Designing a minibinder against a Thioclava oxidoreductase

This site on a Thioclava oxidoreductase mixes exposed aromatic and aliphatic side chains with a glycine-rich loop and many arginines and aspartates. A binder had to cover the greasy patches without stranding the neighbouring charges and backbone groups. All structures and binding changes described here were computed, and none was measured in the lab.

Target sequence: MTQIVSKDGFVADQFADLERLAPEDYRPGAALALGPTADPGALAEQLSSAPLVEITVGGFGDGREFSIGALLRRQGYRGHLRACGPLLVDQFRALIRCGFDDIALPDEMAERQPEAQWRAVPFETGYRARLLNA

Starting binder, 94 residues: GELSKEERKEELRKAFKNSPVGVSFKGDDVIIEIPTKKGIKTVTIDLDDLLKEGKKLMKERMKRDGVPEKEKIPERAPLINYVWQIVFDVLDNQ

In silico complex, binder last:
């Protein structure tokens, strides 16, 4: 079971009904499911039609998802961007700054900290929330 | 097992290959090029210091979140996460 965490706290998955497909199986309109070694540069066609990109983290605390997400935004992906897997609260905050919209956490991870801790993402006034040339 | 210096460099190269943040090396110095509104800001840090500070950062984050100290994290994680911490510190000082 997973919990969607946004800047607004714990929220329902607005994409719950979308099929999640890997790049090699992708069909337009589905969520694009990426692993931690994905190369966004090879995915232009899939990205043009994906309403959601989900990036699975490669292990607890990994960090590679930050670069993939930042590159997706730099390449012009304007759909919904999500990181999935075991993530720390400070990593959630950093992901938002890299252009992610939310995360999907295993329930046991979400329960380790109260919802208010997840919602306490600093608002970075005066600089961009994403690493694409604000 | 602990990553060798060359393995650490390779993990960083892979993680930042297609990133807006540039990562390169001069000897054991890690050169981080950060796009800002005022141009490219460059930060240099010794590779061993990056690992040391990255481990400290991850330990503090895990403790804050109530994650058991025995929880296994990828050996690359301290390196990658600390580079991003540097990036955000630079951006916060714009």
């Amino acid at each position: 079971m997973t919990q969607i965490v946004s800047k607004d706290g714990f929220v329902a998955d607005q994409f719950a009904d979308l099929e999640r497909l890997a790049p090699e199986d992708y069909r337009p309109g589905a969520a694009l499911a990426l692993g931690p070694t994905a190369d966004p540069g090879a995915l232009a066609e899939q990205l043009s039609s994906a309403p959601l990109v989900e990036i699975t983290v490669g292990g607890f605390g990994d960090g590679r998802e930050f670069s993939i997400g930042a590159l997706l935004r730099r390449q012009g992906y304007r759909g919904h961007l999500r990181a999935c897997g075991p993530l720390l609260v400070d990593q959630f905050r950093a992901l938002i700054r890299c252009g992610f919209d939310d995360i999907a956490l295993p329930d046991e991870m979400a329960e380790r900290q109260p919802e208010a801790q997840w919602r306490a993402v600093p608002f970075e006034t005066g600089y961009r929330a994403r690493l694409l040339n604000a | 097992g602990e990553l060798s210096k060359e393995e650490r460099k390779e993990e960083l190269r892979k993680a930042f290959k297609n990133s807006p943040v540039g990562v390169s090396f001069k000897g054991d110095d890690v050169i981080i090029e950060i796009p800002t509104k005022k141009g490219i800001k460059t930060v240099t840090i010794d590779l061993d210091d990056l690992l040391k500070e990255g481990k400290k950062l991850m330990k503090e984050r895990m403790k804050r979140d109530g994650v058991p100290e025995k929880e296994k994290i990828p050996e690359r994680a301290p390196l990658i996460n600390y580079v991003w911490q540097i990036v955000f510190d630079v951006l916060d000082n714009q």

Each variant was made from the best design so far and compared with it. Edited residues always belong to the binder.

1. Pro20→Ala/Phe88→Tyr/Leu91→Tyr changed a loop proline lying against target Ala70 and Arg74, and two helix 3 residues: Phe88, on target Ala94, Arg97 and Cys98, and Leu91, on target Leu131. Predicted affinity stood far below that of the starting design. Ala20 only grazed the target, and both tyrosines reached target Tyr127, giving up Arg97 and Leu131 respectively. Lost packing probably contributed, though no edit was isolated.

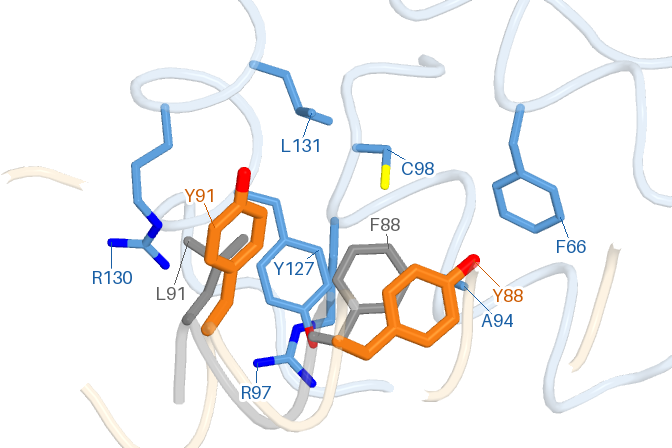
Phe88→Tyr/Leu91→Tyr near target Ala94, Arg97, Cys98 and Tyr127, with old side chains gray, new ones orange and target residues blue. Only one of the repeated predictions is pictured each time, with dashes for its possible hydrogen bonds; some don't hold up in repeat predictions, and the text doesn't count them.

2. Arg76→Lys/Trp84→Met altered helix 3, where Arg76 formed a salt bridge with target Asp62 and Trp84 touched target Phe66, Ser67, Cys98 and Leu131. Modelled affinity fell. Lys76 kept the salt bridge, but Met84 reached only Phe66, suggesting that a slim chain could not fill the space of the broad indole ring.

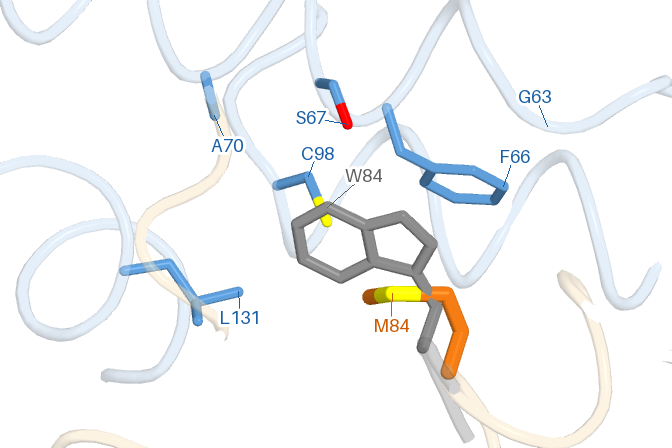
Trp84→Met among target Phe66, Ser67, Cys98 and Leu131.

3. Asp65→Gln/Asp92→Lys replaced two acids. Asp65, in helix 2, hydrogen-bonded to the backbone of target Val89 and to Gln113, while Asp92, in helix 3, paired with target Arg97. The variant was predicted to be strongly affinity-lowering. Gln65 kept only the Val89 hydrogen bond, and Lys92 lost the salt bridge. A positive charge near Arg97 was a plausible liability.

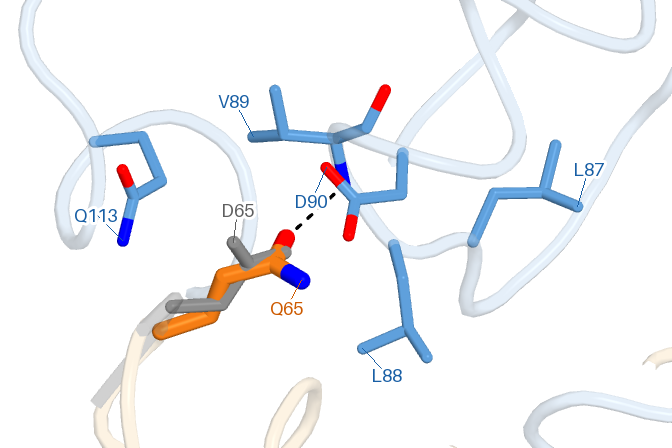
Asp65→Gln beside target Leu88, Val89 and Gln113.

4. Leu91→Ala/Asp92→Ser shortened the helix 3 residues that met target Leu131 and Arg97. Computed affinity came out below that of the starting design. Neither new residue held a steady contact, so the loss probably reflected giving up a hydrophobic contact and a salt bridge together.

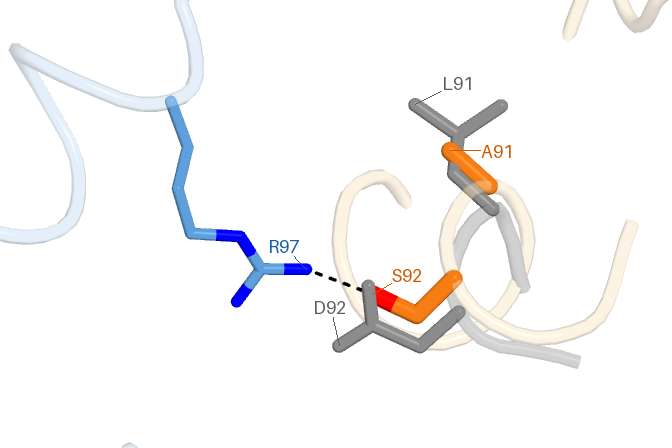
Leu91→Ala/Asp92→Ser near target Arg97, with the old binder laid onto the new pose.

5. Met58→Arg/Phe88→Leu changed a helix 2 methionine resting on target Gly61 and the ring covering target Ala94, Arg97 and Cys98. With these edits, predicted affinity dropped. Arg58 found no lasting partner, and Leu88 lost Cys98, although its backbone hydrogen-bonded to Arg97. Binder Met62 also left target Phe60, so thinner nonpolar coverage was the likely cost.

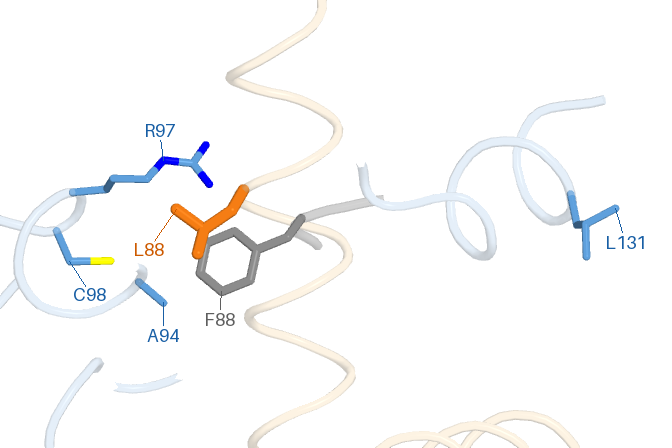
Phe88→Leu beside target Ala94, Arg97 and Cys98.

6. Met62→Ile/Phe88→Trp replaced the helix 2 residue spanning target Phe60 and Leu88 and enlarged the ring over target Ala94, Arg97 and Cys98. The model classed the pair as affinity-lowering. Ile62 made no steady contact and Trp88 lost Ala94. The branched isoleucine apparently lacked methionine's reach, and the larger ring added no partners.

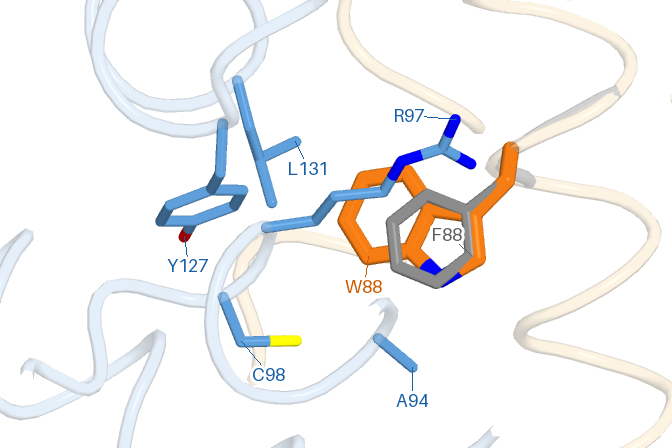
Phe88→Trp near target Ala94, Arg97 and Cys98.

7. Ser19→Gly/Gly66→Asn changed two loop residues that merely brushed the target, the first at Ser67 and Arg74, the second at Arg112 and Gln113. Predicted affinity stood above that of the starting design, and both edits were carried forward. The Gly19 backbone hydrogen-bonded to Arg74, and binder Pro68 settled against Arg112, while Asn66 remained marginal. Glycine's flexibility may have let its loop adjust.

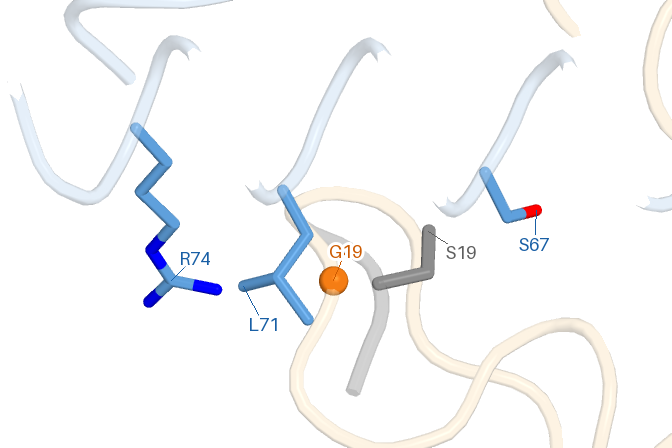
Ser19→Gly near target Ser67, Leu71 and Arg74.

8. Pro35→Phe/Val67→Ile changed a strand 2 proline with no steady target contact and a loop valine touching target Phe60. Modelled affinity rose, and this became the best design so far. Ile67 reached target Met109 and Arg112 as well as Phe60, while Phe35 only grazed target Ala134. Binder Pro20 also gained target Ser67 and Leu71. Isoleucine's extra carbon plausibly improved the fit, though its effect was not isolated.

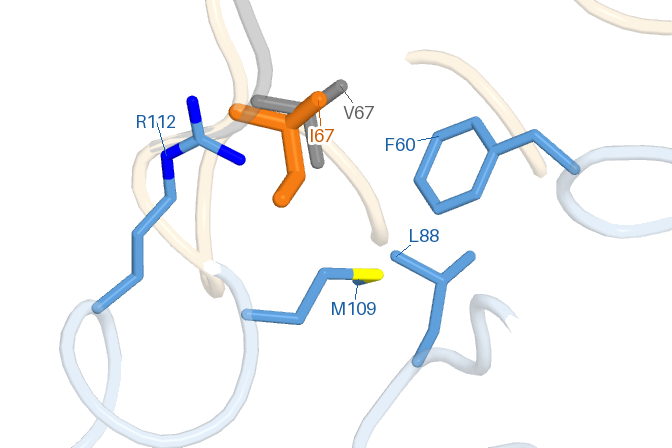
Val67→Ile among target Phe60, Met109 and Arg112.

9. Pro20→Ser/Asn66→Asp replaced the proline now seated on target Ser67, Ala70 and Leu71, and the asparagine skirting target Arg112 and Gln113. The variant was predicted to be strongly affinity-lowering. Ser20 barely reached target Arg74, and Asp66 formed no salt bridge with Arg112. Losing proline's nonpolar ring and backbone rigidity was a likely cause.

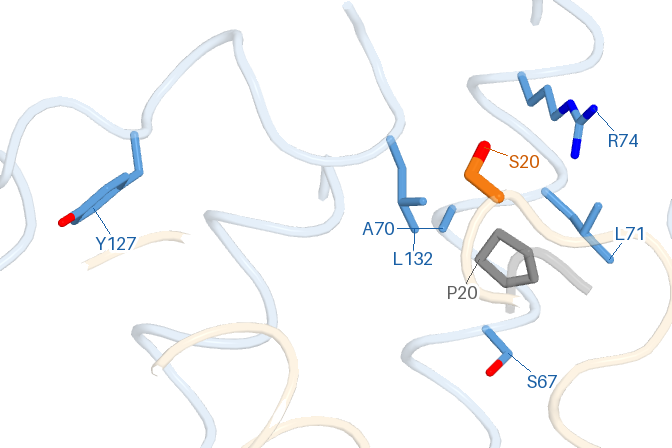
Pro20→Ser near target Ser67, Ala70, Leu71 and Arg74.

10. Pro20→Glu/Trp84→Leu removed the proline from the same target patch and the indole from target Phe66, Ser67 and Cys98. Expected affinity was below that of the best design so far. The binder shifted, with Glu20 lying against target Leu131 and Leu84 keeping only Phe66, as methionine had. Both rings may have helped to hold the binder in place.

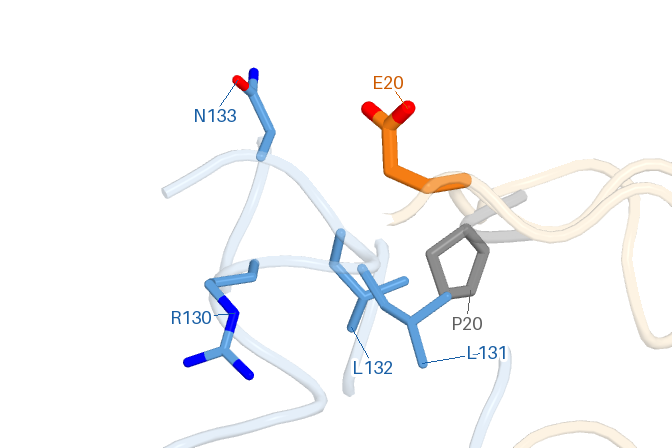
Pro20→Glu near target Arg130 and Leu131, with the old binder laid onto the new pose.

11. Met62→Leu/Phe88→Gln revisited the methionine on target Phe60 and Leu88 and the ring on target Ala94, Arg97 and Cys98. Predicted affinity fell steeply. Leu62 lost Phe60, and Gln88 hydrogen-bonded to Arg97 but left Ala94 and Cys98. One polar bond seemed a poor exchange for that nonpolar cover.

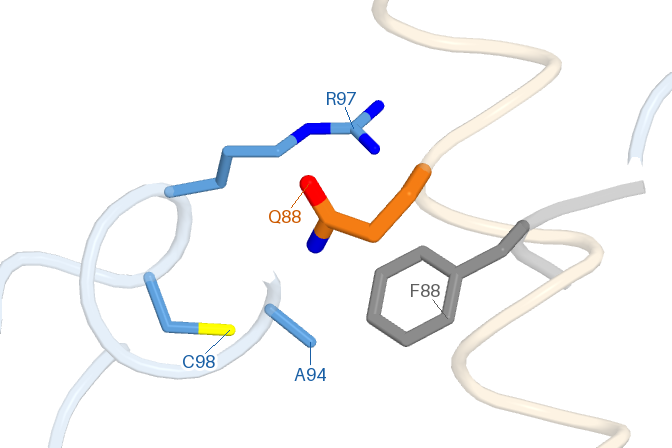
Phe88→Gln beside target Ala94, Arg97 and Cys98.

12. Ile73→Phe/Pro74→Asp changed two loop residues touching target Phe60, with the proline also on target Gly59. The pair was computed to be affinity-lowering. Phe73 kept its contact, and Asp74 gained a backbone hydrogen bond with Phe60 but sat close to target Asp62. Binder Glu71 also left Phe60. Repulsion between the aspartates and a looser loop may both have contributed.

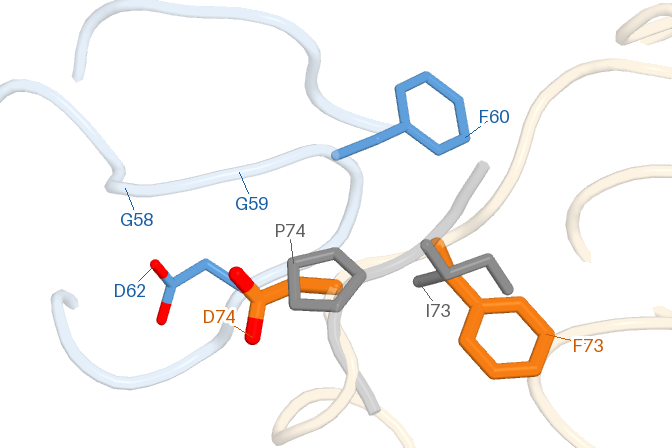
Ile73→Phe/Pro74→Asp beside target Gly59, Phe60 and Asp62.

13. Asn18→Asp/Ile73→Leu/Asp92→Tyr altered a loop hydrogen bond to target Asp39, a contact with target Phe60, and salt bridges that now reached target Arg97 and Arg130. Modelled affinity stood below that of the best design so far. Leu73 stayed on Phe60, but Asp18 lost the hydrogen bond and Tyr92 simply leaned on Arg97. The broken polar pairings were the likelier cost.

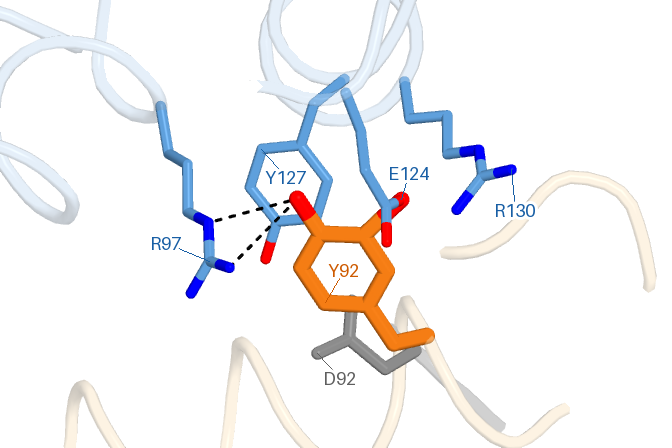
Asp92→Tyr near target Arg97, Tyr127 and Arg130.

14. Pro74→Ala/Ala77→Leu changed the proline on target Gly59 and Phe60 and the helix 3 alanine against target Asp62. Predicted binding weakened. Ala74 made the same backbone bond as Asp74 had, while Leu77 only skimmed the target loop. A second loss without proline hinted that its ring mattered, although leucine may also have been too bulky here.

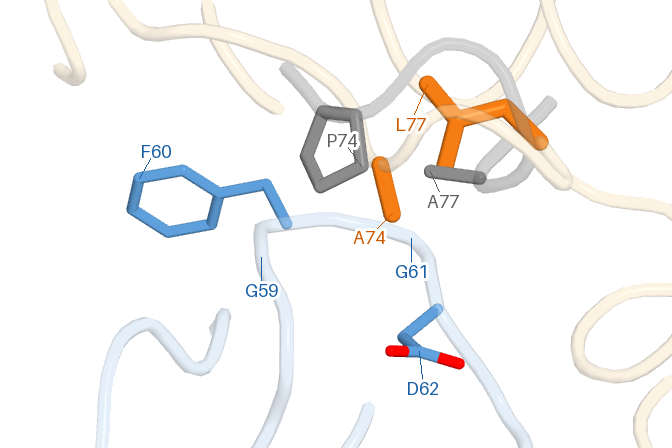
Pro74→Ala/Ala77→Leu along target Gly59, Phe60, Gly61 and Asp62.

15. Glu71→Asp/Ile73→Val shortened two loop residues resting on target Phe60. The model marked the variant as affinity-lowering. Both still touched Phe60, and Asp71 even gained a salt bridge with target Arg112, so the contacts did not explain the result.

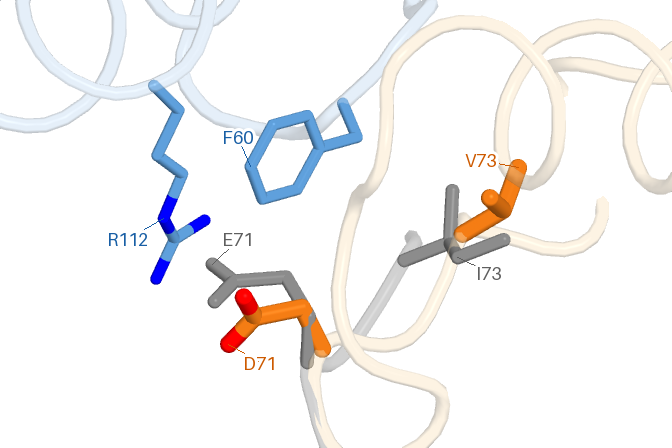
Glu71→Asp/Ile73→Val near target Phe60 and Arg112.

16. Asp65→Ser/Glu71→Phe/Arg76→His replaced the aspartate bonded to target Val89 and Gln113, the glutamate on target Phe60, and the arginine that paired with target Asp62 but lay near target Arg64. Predicted affinity stood above that of the best design so far, and all three edits were kept. Ser65 hydrogen-bonded to both partners, Phe71 lay against Phe60, and His76 hydrogen-bonded to both Asp62 and Arg64. Binder Asn66 also gained hydrogen bonds with target Arg112. Relieved charge repulsion and aromatic packing were plausible benefits, but could not be separated.

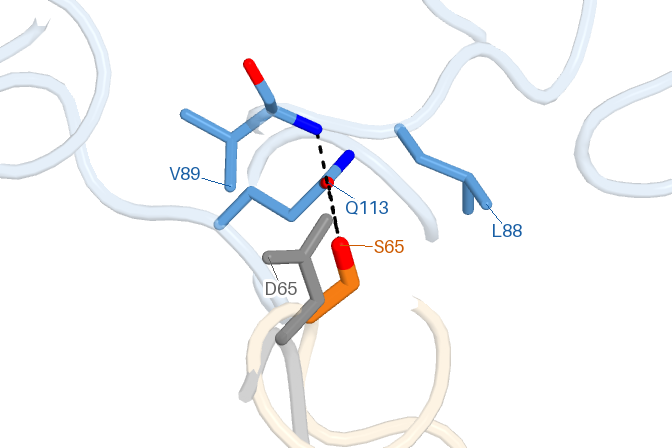
Asp65→Ser beside target Leu88, Val89 and Gln113.

17. Asn66→Glu/Ile73→Phe/Asp92→Tyr changed the asparagine now bonded to target Arg112, an isoleucine grazing target Phe60, and the salt-bridge partner of target Arg97. Computed affinity declined. Phe73 met Phe60 and Tyr92 met Arg97 and target Tyr127, but Glu66 lost the hydrogen bonds and the salt bridge disappeared. The added packing apparently did not repay those losses.

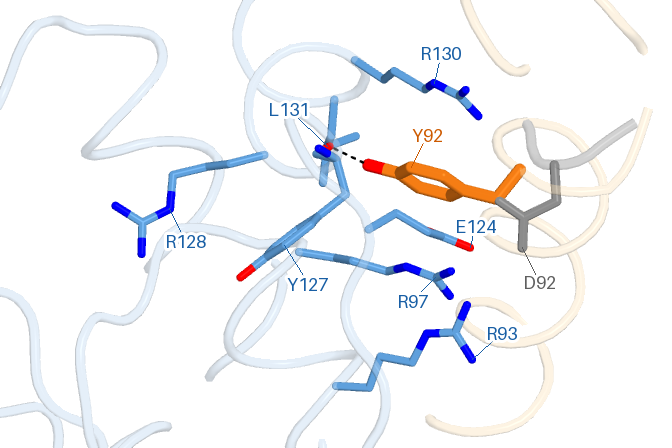
Asp92→Tyr near target Arg97 and Tyr127.

Variant 16 was the best design overall, with a confidently modelled interface and predicted binding far stronger than at the start. It carried Ser19→Gly/Pro35→Phe/Asp65→Ser/Gly66→Asn/Val67→Ile/Glu71→Phe/Arg76→His.

Final sequence: GELSKEERKEELRKAFKNGPVGVSFKGDDVIIEIFTKKGIKTVTIDLDDLLKEGKKLMKERMKRSNIPEKFKIPEHAPLINYVWQIVFDVLDNQ

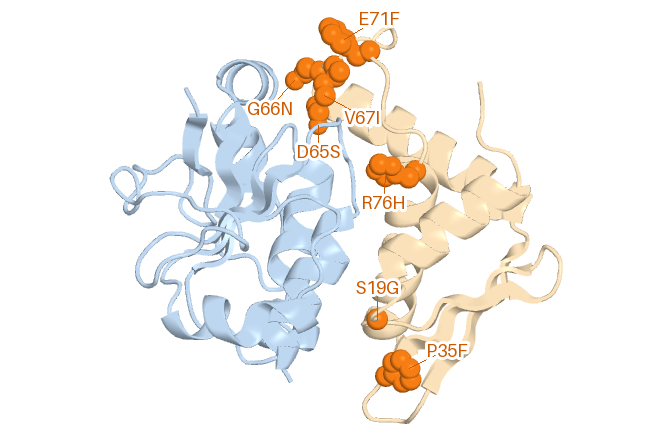
The final complex, with the target pale blue, the binder pale orange and side chains that differ from the start as orange spheres.

Because edits always came in groups, the preferences at single positions remain inferences. The predictions favored aromatic anchors on binder helix 3: Trp84 over target Phe66, Ser67 and Cys98, and Phe88 over target Ala94, Arg97 and Cys98. They favored nonpolar cover for target Phe60 from binder Met62, Ile67, Phe71 and Pro74, and the compact ring of binder Pro20 on target Ser67, Ala70 and Leu71.

Among polar contacts, they favored an acid at binder position 92 facing target Arg97, and hydrogen bonds from binder Asn18 to target Asp39, Ser65 to target Val89 and Gln113, Asn66 to target Arg112, and His76 to target Asp62 and Arg64. They argued against shrinking Trp84, replacing Phe88 or either interface proline at 20 and 74, putting a branched residue at 62, or introducing a like charge beside target Asp62 or Arg97.